# Designing a minibinder against acyl-CoA thioester hydrolase

Target, acyl-CoA thioester hydrolase: MDEDPRGEITIQALAMPADTNANGDIFGGWLVSQMDLAAGILAKKISKGRAVTVAINSMSFLRPVHVGDLISCHVKLLKIGNTSMDIAVEVWTENLATGNKSCVTKGTFIFVAIDENGKSRKIQRQE

Starting binder: DSRRVRLRATFFNVESYRVFRRGDEIWLRVRTPEGVQSLHAPASDVVSMRVYQEGDKVFLNLTYLKEY

Predicted structure:
């Protein structure tokens, strides 16, 4: 079976009216939060413990998300260091009425594995 | 606990943008032909913010506090 070159989907969500700002516009902050959660799932899986975002690089807001769109957050490990993980996130929307799909946002999330005290933790390489 | 997160972002196909305060929040609103995108955060969480436009692109350099 061929793997998706965009990476695995770790979050899917419908963009709902409650996910808009106070004026009903689609809130880009909500979308970044979904991407952070999606990348965080992979970061926790790789590091087998707590991991936190320290930077978001090369974030591209290509197109807005509309209410009713199904978003899918694809995540893929780009680079792993002693304590850090560079995770690519691509957000694709599908208009459920038409089936139209497009890439709306992408970025690179940098996570650092941490211990219970919030200090950097070495990632165990067991793959 | 909180920590600083650095965000570097680009918005594409931008017709116009505004940065403004609404209550205790700082907002960036970006208008495109296909719709509006916006970001906001409590002003107390914003460590630094720089927004500028070049052609039809808007660049955001933001450092903000996030709780973990």
């Amino acid at each position: 079976m061929d793997e998706d070159p965009r990476g695995e989907i770790t979050i899917q969500a419908l963009a709902m009216p409650a996910d808009t700002n106070a004026n009903g516009d689609i809130f880009g902050g909500w979308l970044v939060s979904q991407m952070d959660l999606a990348a965080g799932i992979l970061a926790k899986k790789i590091s087998k413990g707590r991991a936190v975002t320290v930077a978001i690089n090369s974030m591209s807001f290509l197109r807005p998300v509309h209410v009713g769109d199904l978003i899918s957050c694809h995540v893929k490990l780009l680079k792993i260091g002693n304590t850090s993980m560079d995770i690519a996130v691509e957000v694709w929307t599908e208009n459920l009425a038409t089936g139209n799909k497009s890439c709306v946002t992408k970025g690179t999330f940098i996570f650092v594995a941490i211990d219970e005290n919030g200090k950097s933790r070495k990632i165990q390489r067991q793959e | 606990d909180s920590r600083r997160v650095r965000l570097r972002a680009t918005f594409f196909n931008v017709e116009s943008y505004r940065v403004f305060r609404r209550g205790d929040e700082i907002w960036l609103r970006v208008r495109t032909p296909e719709g509006v995108q916006s970001l906001h955060a409590p002003a107390s969480d914003v460590v630094s913010m720089r927004v500028y436009q070049e052609g039809d692109k808007v660049f955001l350099n933001l450092t903000y506090l996030k709780e973990y």

All structures and binding effects described here were predicted by computation, and none was measured in a laboratory.

## 1. A9T, R29V and E34R

The first candidate combined A9T, R29V and E34R and was expected to be a weaker binder than the starting design, which remained the reference. Originally, binder A9 lay against target M59 and F61, while binder R29 had no consistent contact. Binder E34, in a loop, formed a salt bridge with target R63, touched P64 and hydrogen-bonded to the H66 backbone.

The candidate could not be placed reliably on the target. Putting a positive charge beside target R63 was a plausible cause, although the changes were not tested separately.

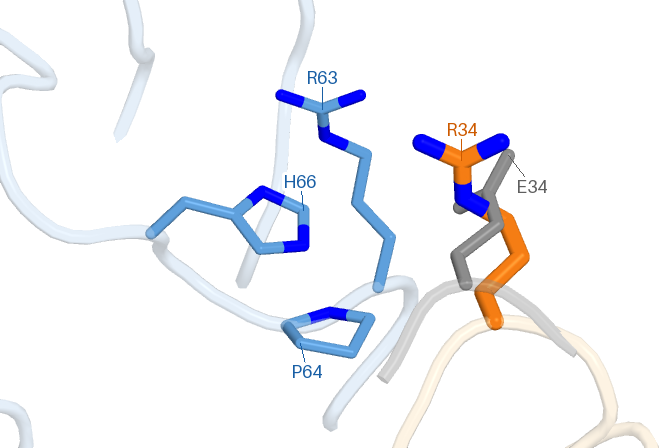
E34R near target R63, P64 and H66, with the old side chain in gray, the new one in orange and target residues in blue. These views use one predicted model apiece and draw its polar contacts as dashes; the description keeps to bonds found in a majority of the models.

## 2. D1S, A41M and E54R

Together, D1S, A41M and E54R were predicted to destabilize the complex greatly and were dropped. Binder D1 sat at the chain's beginning, A41 in strand 4 and E54 in strand 5. None had touched the target consistently, yet the candidate had no dependable binding arrangement. The contacts did not explain the loss.

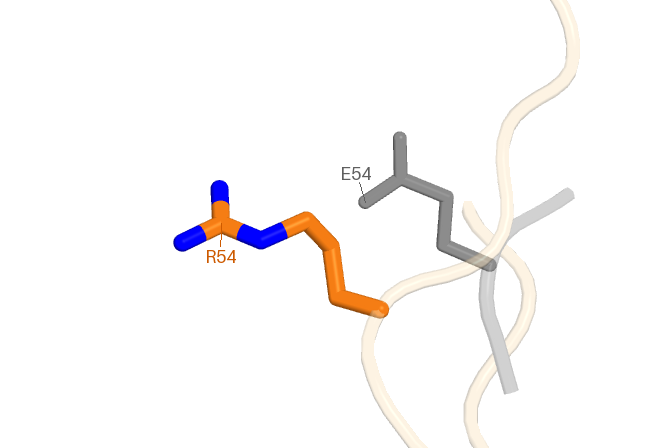
E54R overlaid on the reference pose, with no target residue near enough to draw.

## 3. A9L, R29P and G35P

With A9L, R29P and G35P, the candidate was expected to be a weaker binder, and the reference stood. Its position on the target was uncertain. Leucine added bulk where binder A9 had met target M59 and F61. The prolines entered strands 3 and 4, the latter where binder G35 had grazed target P64. Proline lacks a backbone amide hydrogen and often disrupts sheets, so the binder's own fold may have suffered.

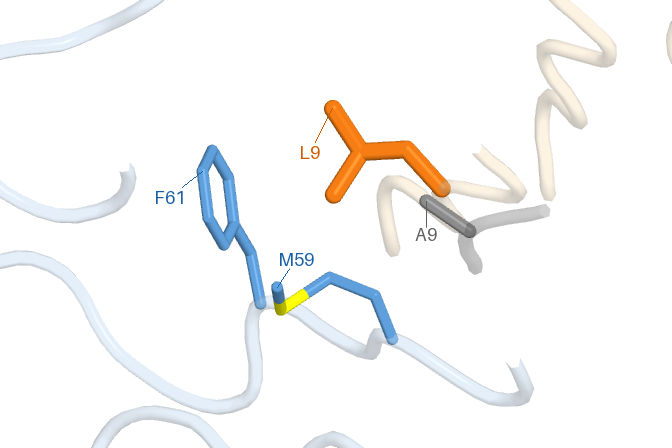
A9L beside target M59 and F61.

## 4. A9N, E34Y and K66N

The changes A9N, E34Y and K66N were predicted to destabilize the complex and were not kept. No reliable bound structure emerged. Binder E34 and K66 had formed salt bridges with target R63 and D36, respectively, which neutral replacements could not preserve. A9N also put a polar amide at a position facing the hydrophobic target M59 and F61. Any of these could have contributed.

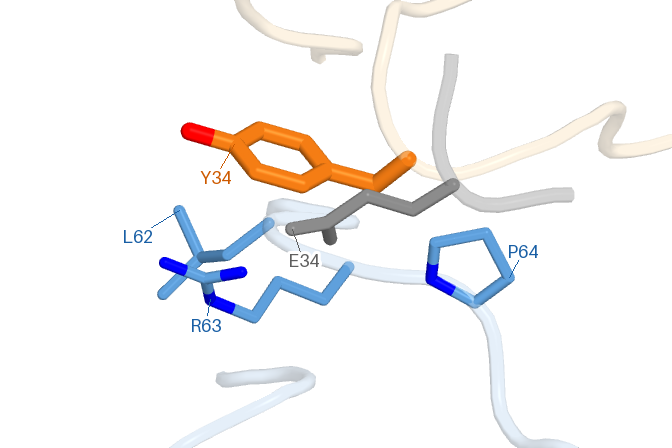
E34Y with target L62, R63 and P64.

## 5. Q37M

The single change Q37M was predicted to stabilize the complex greatly, and this candidate became the reference. In binder strand 4, glutamine had rested against target F61 and P64. Methionine kept those contacts and also reached target R63.

The two side chains are similar in length, but methionine has a flexible, nonpolar end in place of an amide. It probably suited the phenylalanine and proline rings better, covering them without burying a group that needs hydrogen-bond partners.

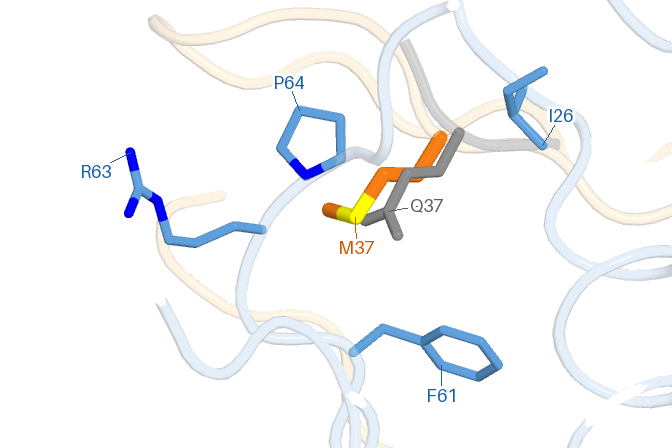
Q37M among target I26, F61, R63 and P64.

## 6. V5Y and M37V

Pairing V5Y with M37V gave a candidate expected to be a much weaker binder, so both were discarded. In the reference, binder V5 in strand 1 touched target T53 and I56, and binder M37 lay across target F61, R63 and P64. The new contacts could not be established. Short, branched valine may have lacked methionine's reach, or tyrosine may have been too large for position 5.

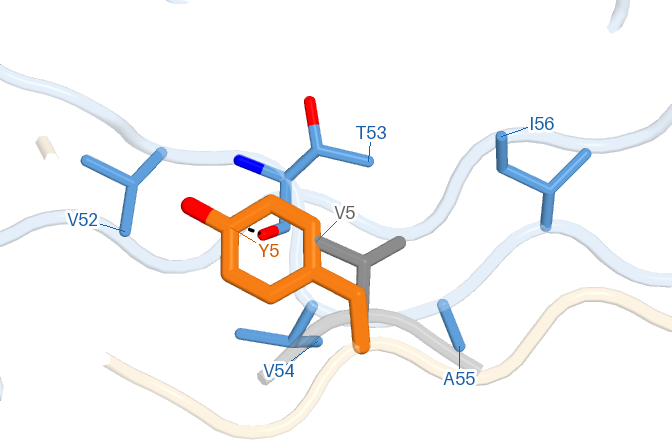
V5Y alongside target V52 through I56.

## 7. S2I and L7M

The candidate carrying S2I and L7M was expected to be a stronger binder and became the reference, with Q37M retained. Binder position 2, in a loop, had no lasting target contact as either serine or isoleucine. In strand 1, binder L7 had touched target I56 and M59, whereas methionine touched only I56. These contacts offered no clear reason for the gain, and neither change could be credited alone.

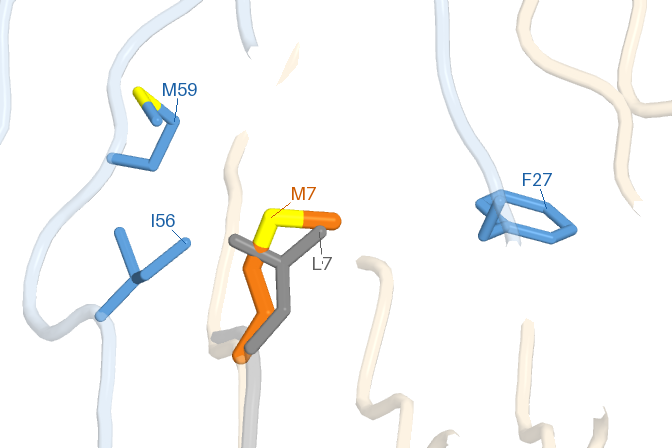
L7M with target F27, I56 and M59.

## 8. Y68H

On its own, Y68H was predicted to destabilize the complex severely, and the reference kept its tyrosine. At the binder's C terminus, Y68 had lain against target V52 and T53 and hydrogen-bonded to the T53 backbone. Histidine retained only the V52 contact. Its shorter side chain probably could not span the distance that tyrosine's ring and hydroxyl had covered.

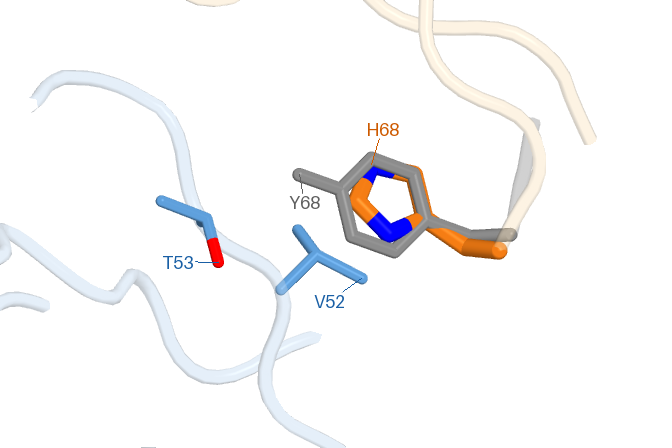
Y68H next to target V52 and T53.

## 9. V36I and Y68H

A candidate with V36I and Y68H was expected to be a weaker binder and was set aside. Binder H68 again met target V52 but lost T53. In strand 4, binder V36 had only brushed target P64, whereas I36 made a backbone hydrogen bond with target D25.

The loss was smaller than with Y68H alone, suggesting partial compensation by V36I. Isoleucine's side chain cannot hydrogen-bond, so it may have helped by shifting the local backbone.

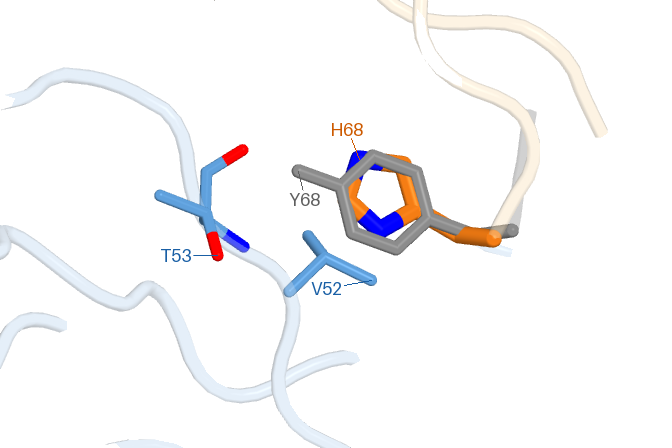
The Y68H change in this candidate, with target V52 and T53.

## 10. A41I

A41I alone was predicted to destabilize the complex sharply and was not carried forward. Binder A41 had no regular target contact, yet isoleucine there left the candidate without a convincing bound position. No lost contact at that site explained this. One possibility was that a larger side chain disturbed strand 4, which also carried the interface residues M37, S38 and L39 of the binder.

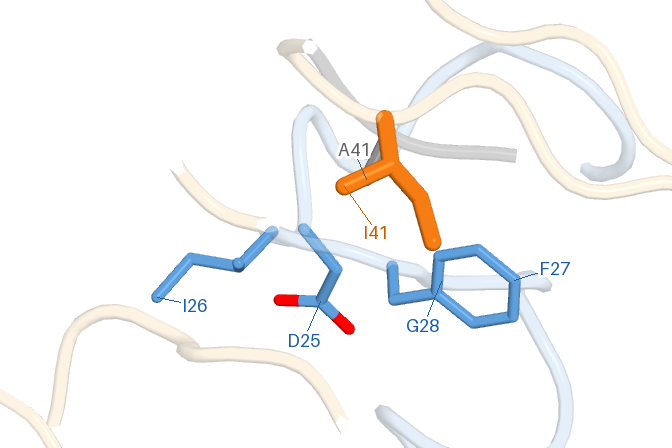
A41I overlaid on the reference pose, near target D25, I26, F27 and G28.

## 11. R8N and V36I

Combining R8N and V36I was predicted to leave the complex about as stable as before, and the reference was unchanged. Like R8, binder N8 formed backbone hydrogen bonds with target I56, S58 and M59. Such strand pairing uses main-chain atoms, which probably explained why it survived a different side chain. Binder I36 again bonded to target D25, and binder M7 gained contact with target M59, but these additions brought no clear net benefit.

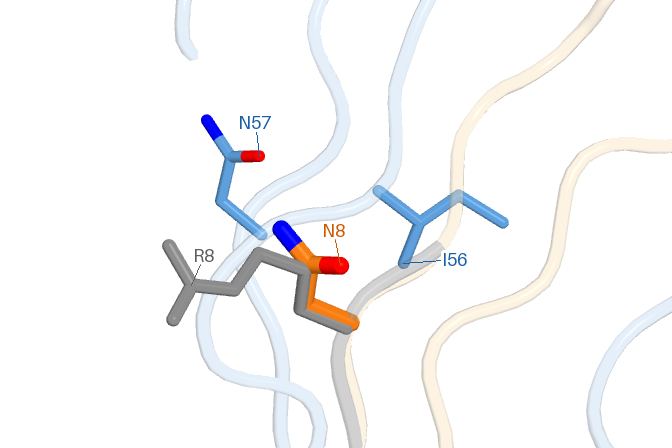
R8N beside target I56 and N57.

## 12. R3Y, A9R and K66M

A much weaker binder was expected from R3Y, A9R and K66M, and none was kept. In the reference, binder loop residue R3 touched target V52 and hydrogen-bonded to the G118 backbone. The candidate's placement was unreliable, but K66M necessarily removed the charge that had paired with target D36. A9R also put a long, charged side chain where alanine had fitted against target M59 and F61, a likely mismatch.

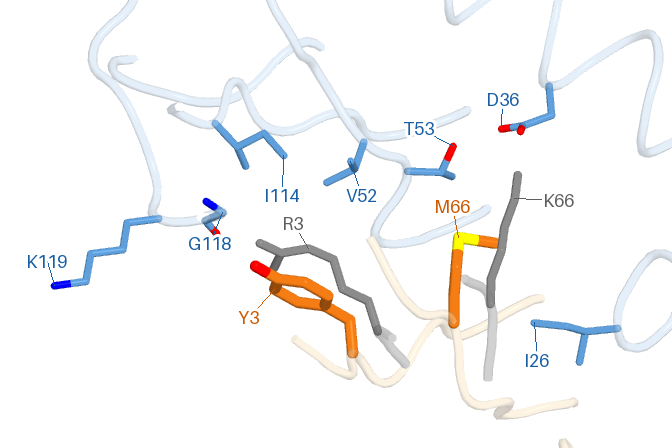
R3Y and K66M overlaid on the reference pose, with target residues including D36, V52 and G118.

## 13. A41N

With only A41N, the candidate was expected to be a much weaker binder, so alanine stayed. As with isoleucine, no trustworthy complex emerged, and there was no direct contact at this position to lose. Polar and nonpolar replacements had now each failed alone, pointing to size more than polarity. That also made A41M a reasonable suspect in candidate 2.

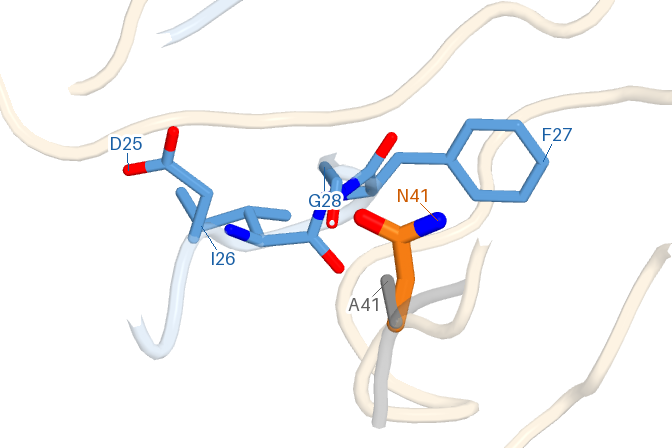
A41N overlaid on the reference pose, near target D25 through G28.

## 14. R3Y, A9M and M37E

The combination of R3Y, A9M and M37E was predicted to destabilize the complex greatly and was rejected. Binder Y3 still touched target V52 but lost the hydrogen bond to G118. Binder M9 met target M59 and F61, as alanine had. Binder E37 kept target F61 but lost R63 and P64.

Glutamate formed no salt bridge with the nearby target R63, and its charge probably suited that largely nonpolar patch poorly. Its share of the loss could not be separated from the other changes.

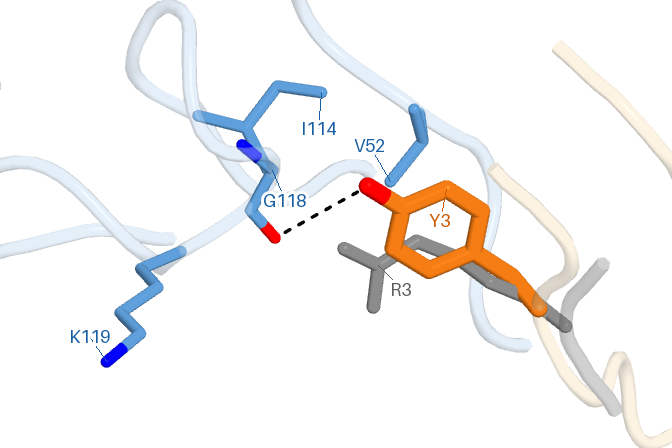
R3Y with target V52, I114, G118 and K119.

## 15. V36I, E54R and Y68H

Together, V36I, E54R and Y68H were predicted to stabilize the complex, and all three entered the new reference. Binder I36 made its backbone hydrogen bond with target D25, while binder H68 kept target V52 and lost T53.

This candidate differed from the unfavorable candidate 9 only by E54R, so that change accounted for the reversal in this background. Yet neither glutamate nor arginine at binder position 54 consistently touched the target. Longer-range electrostatics or an effect on the binder's fold was possible, but the contacts gave no answer.

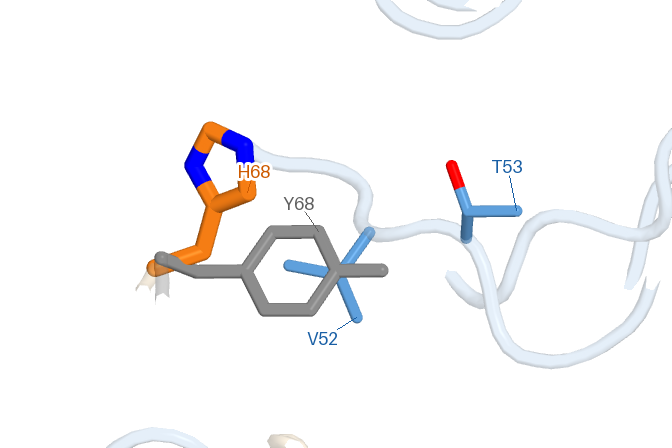
Y68H shown against target V52 and T53.

## 16. R8N and A41L

The candidate with R8N and A41L was expected to be a much weaker binder, leaving the reference in place. It could not be positioned with confidence. Binder R8 had paired with the backbone of target I56, S58 and M59, and asparagine had preserved those bonds in candidate 11. A41L, another enlargement of that noncontacting alanine, was therefore the likelier cause.

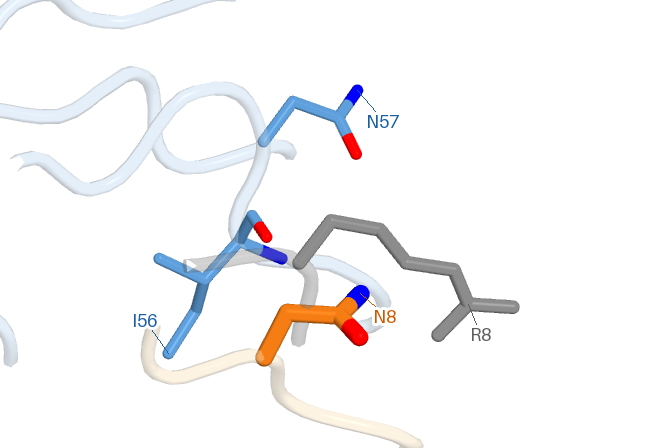
R8N overlaid on the reference pose, beside target I56 and N57.

## What the predictions favored

Candidate 15 was the best design overall: DIRRVRMRATFFNVESYRVFRRGDEIWLRVRTPEGIMSLHAPASDVVSMRVYQRGDKVFLNLTYLKEH

It carried S2I, L7M, V36I, Q37M, E54R and Y68H. Its interface was modelled with confidence, and it was expected to be a much stronger binder than the starting design.

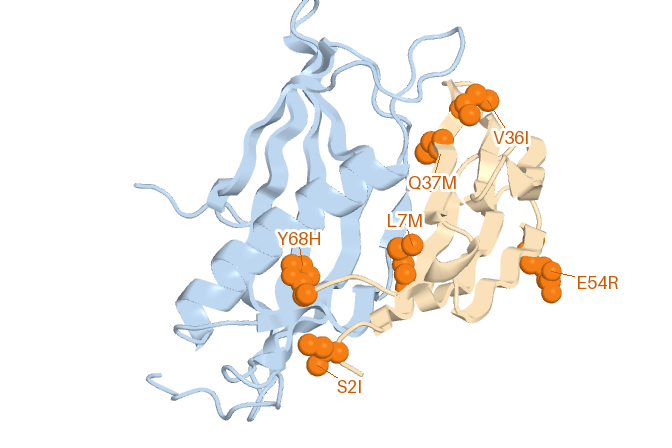
The final complex, with the target in pale blue, the binder in pale orange and side chains that differ from the start as orange spheres.

The predictions favored a binder that paired strand 1 with the target's backbone between V54 and F61, through binder R6, R8, T10 and F12. Nonpolar side chains accompanied this pairing: binder V5 and M7 met target I56, while binder A9, F11, M37 and L39 gathered around target F61. A long, flexible, nonpolar side chain at binder position 37 gave the clearest gain. Binder I36 and S38 added backbone hydrogen bonds to target D25 and G28, and the binder's acidic E34 and basic K66 complemented target R63 and D36.

The clearest thing to avoid was enlarging binder A41, despite its lack of steady contact. Replacing binder A9, E34, M37 or K66, or putting proline in the strands, also accompanied predicted losses, though only alongside other changes. At binder position 68, tyrosine was favored over histidine in the direct comparison. Histidine came out ahead only together with I36 and R54, so its presence in the best design did not show that it helped.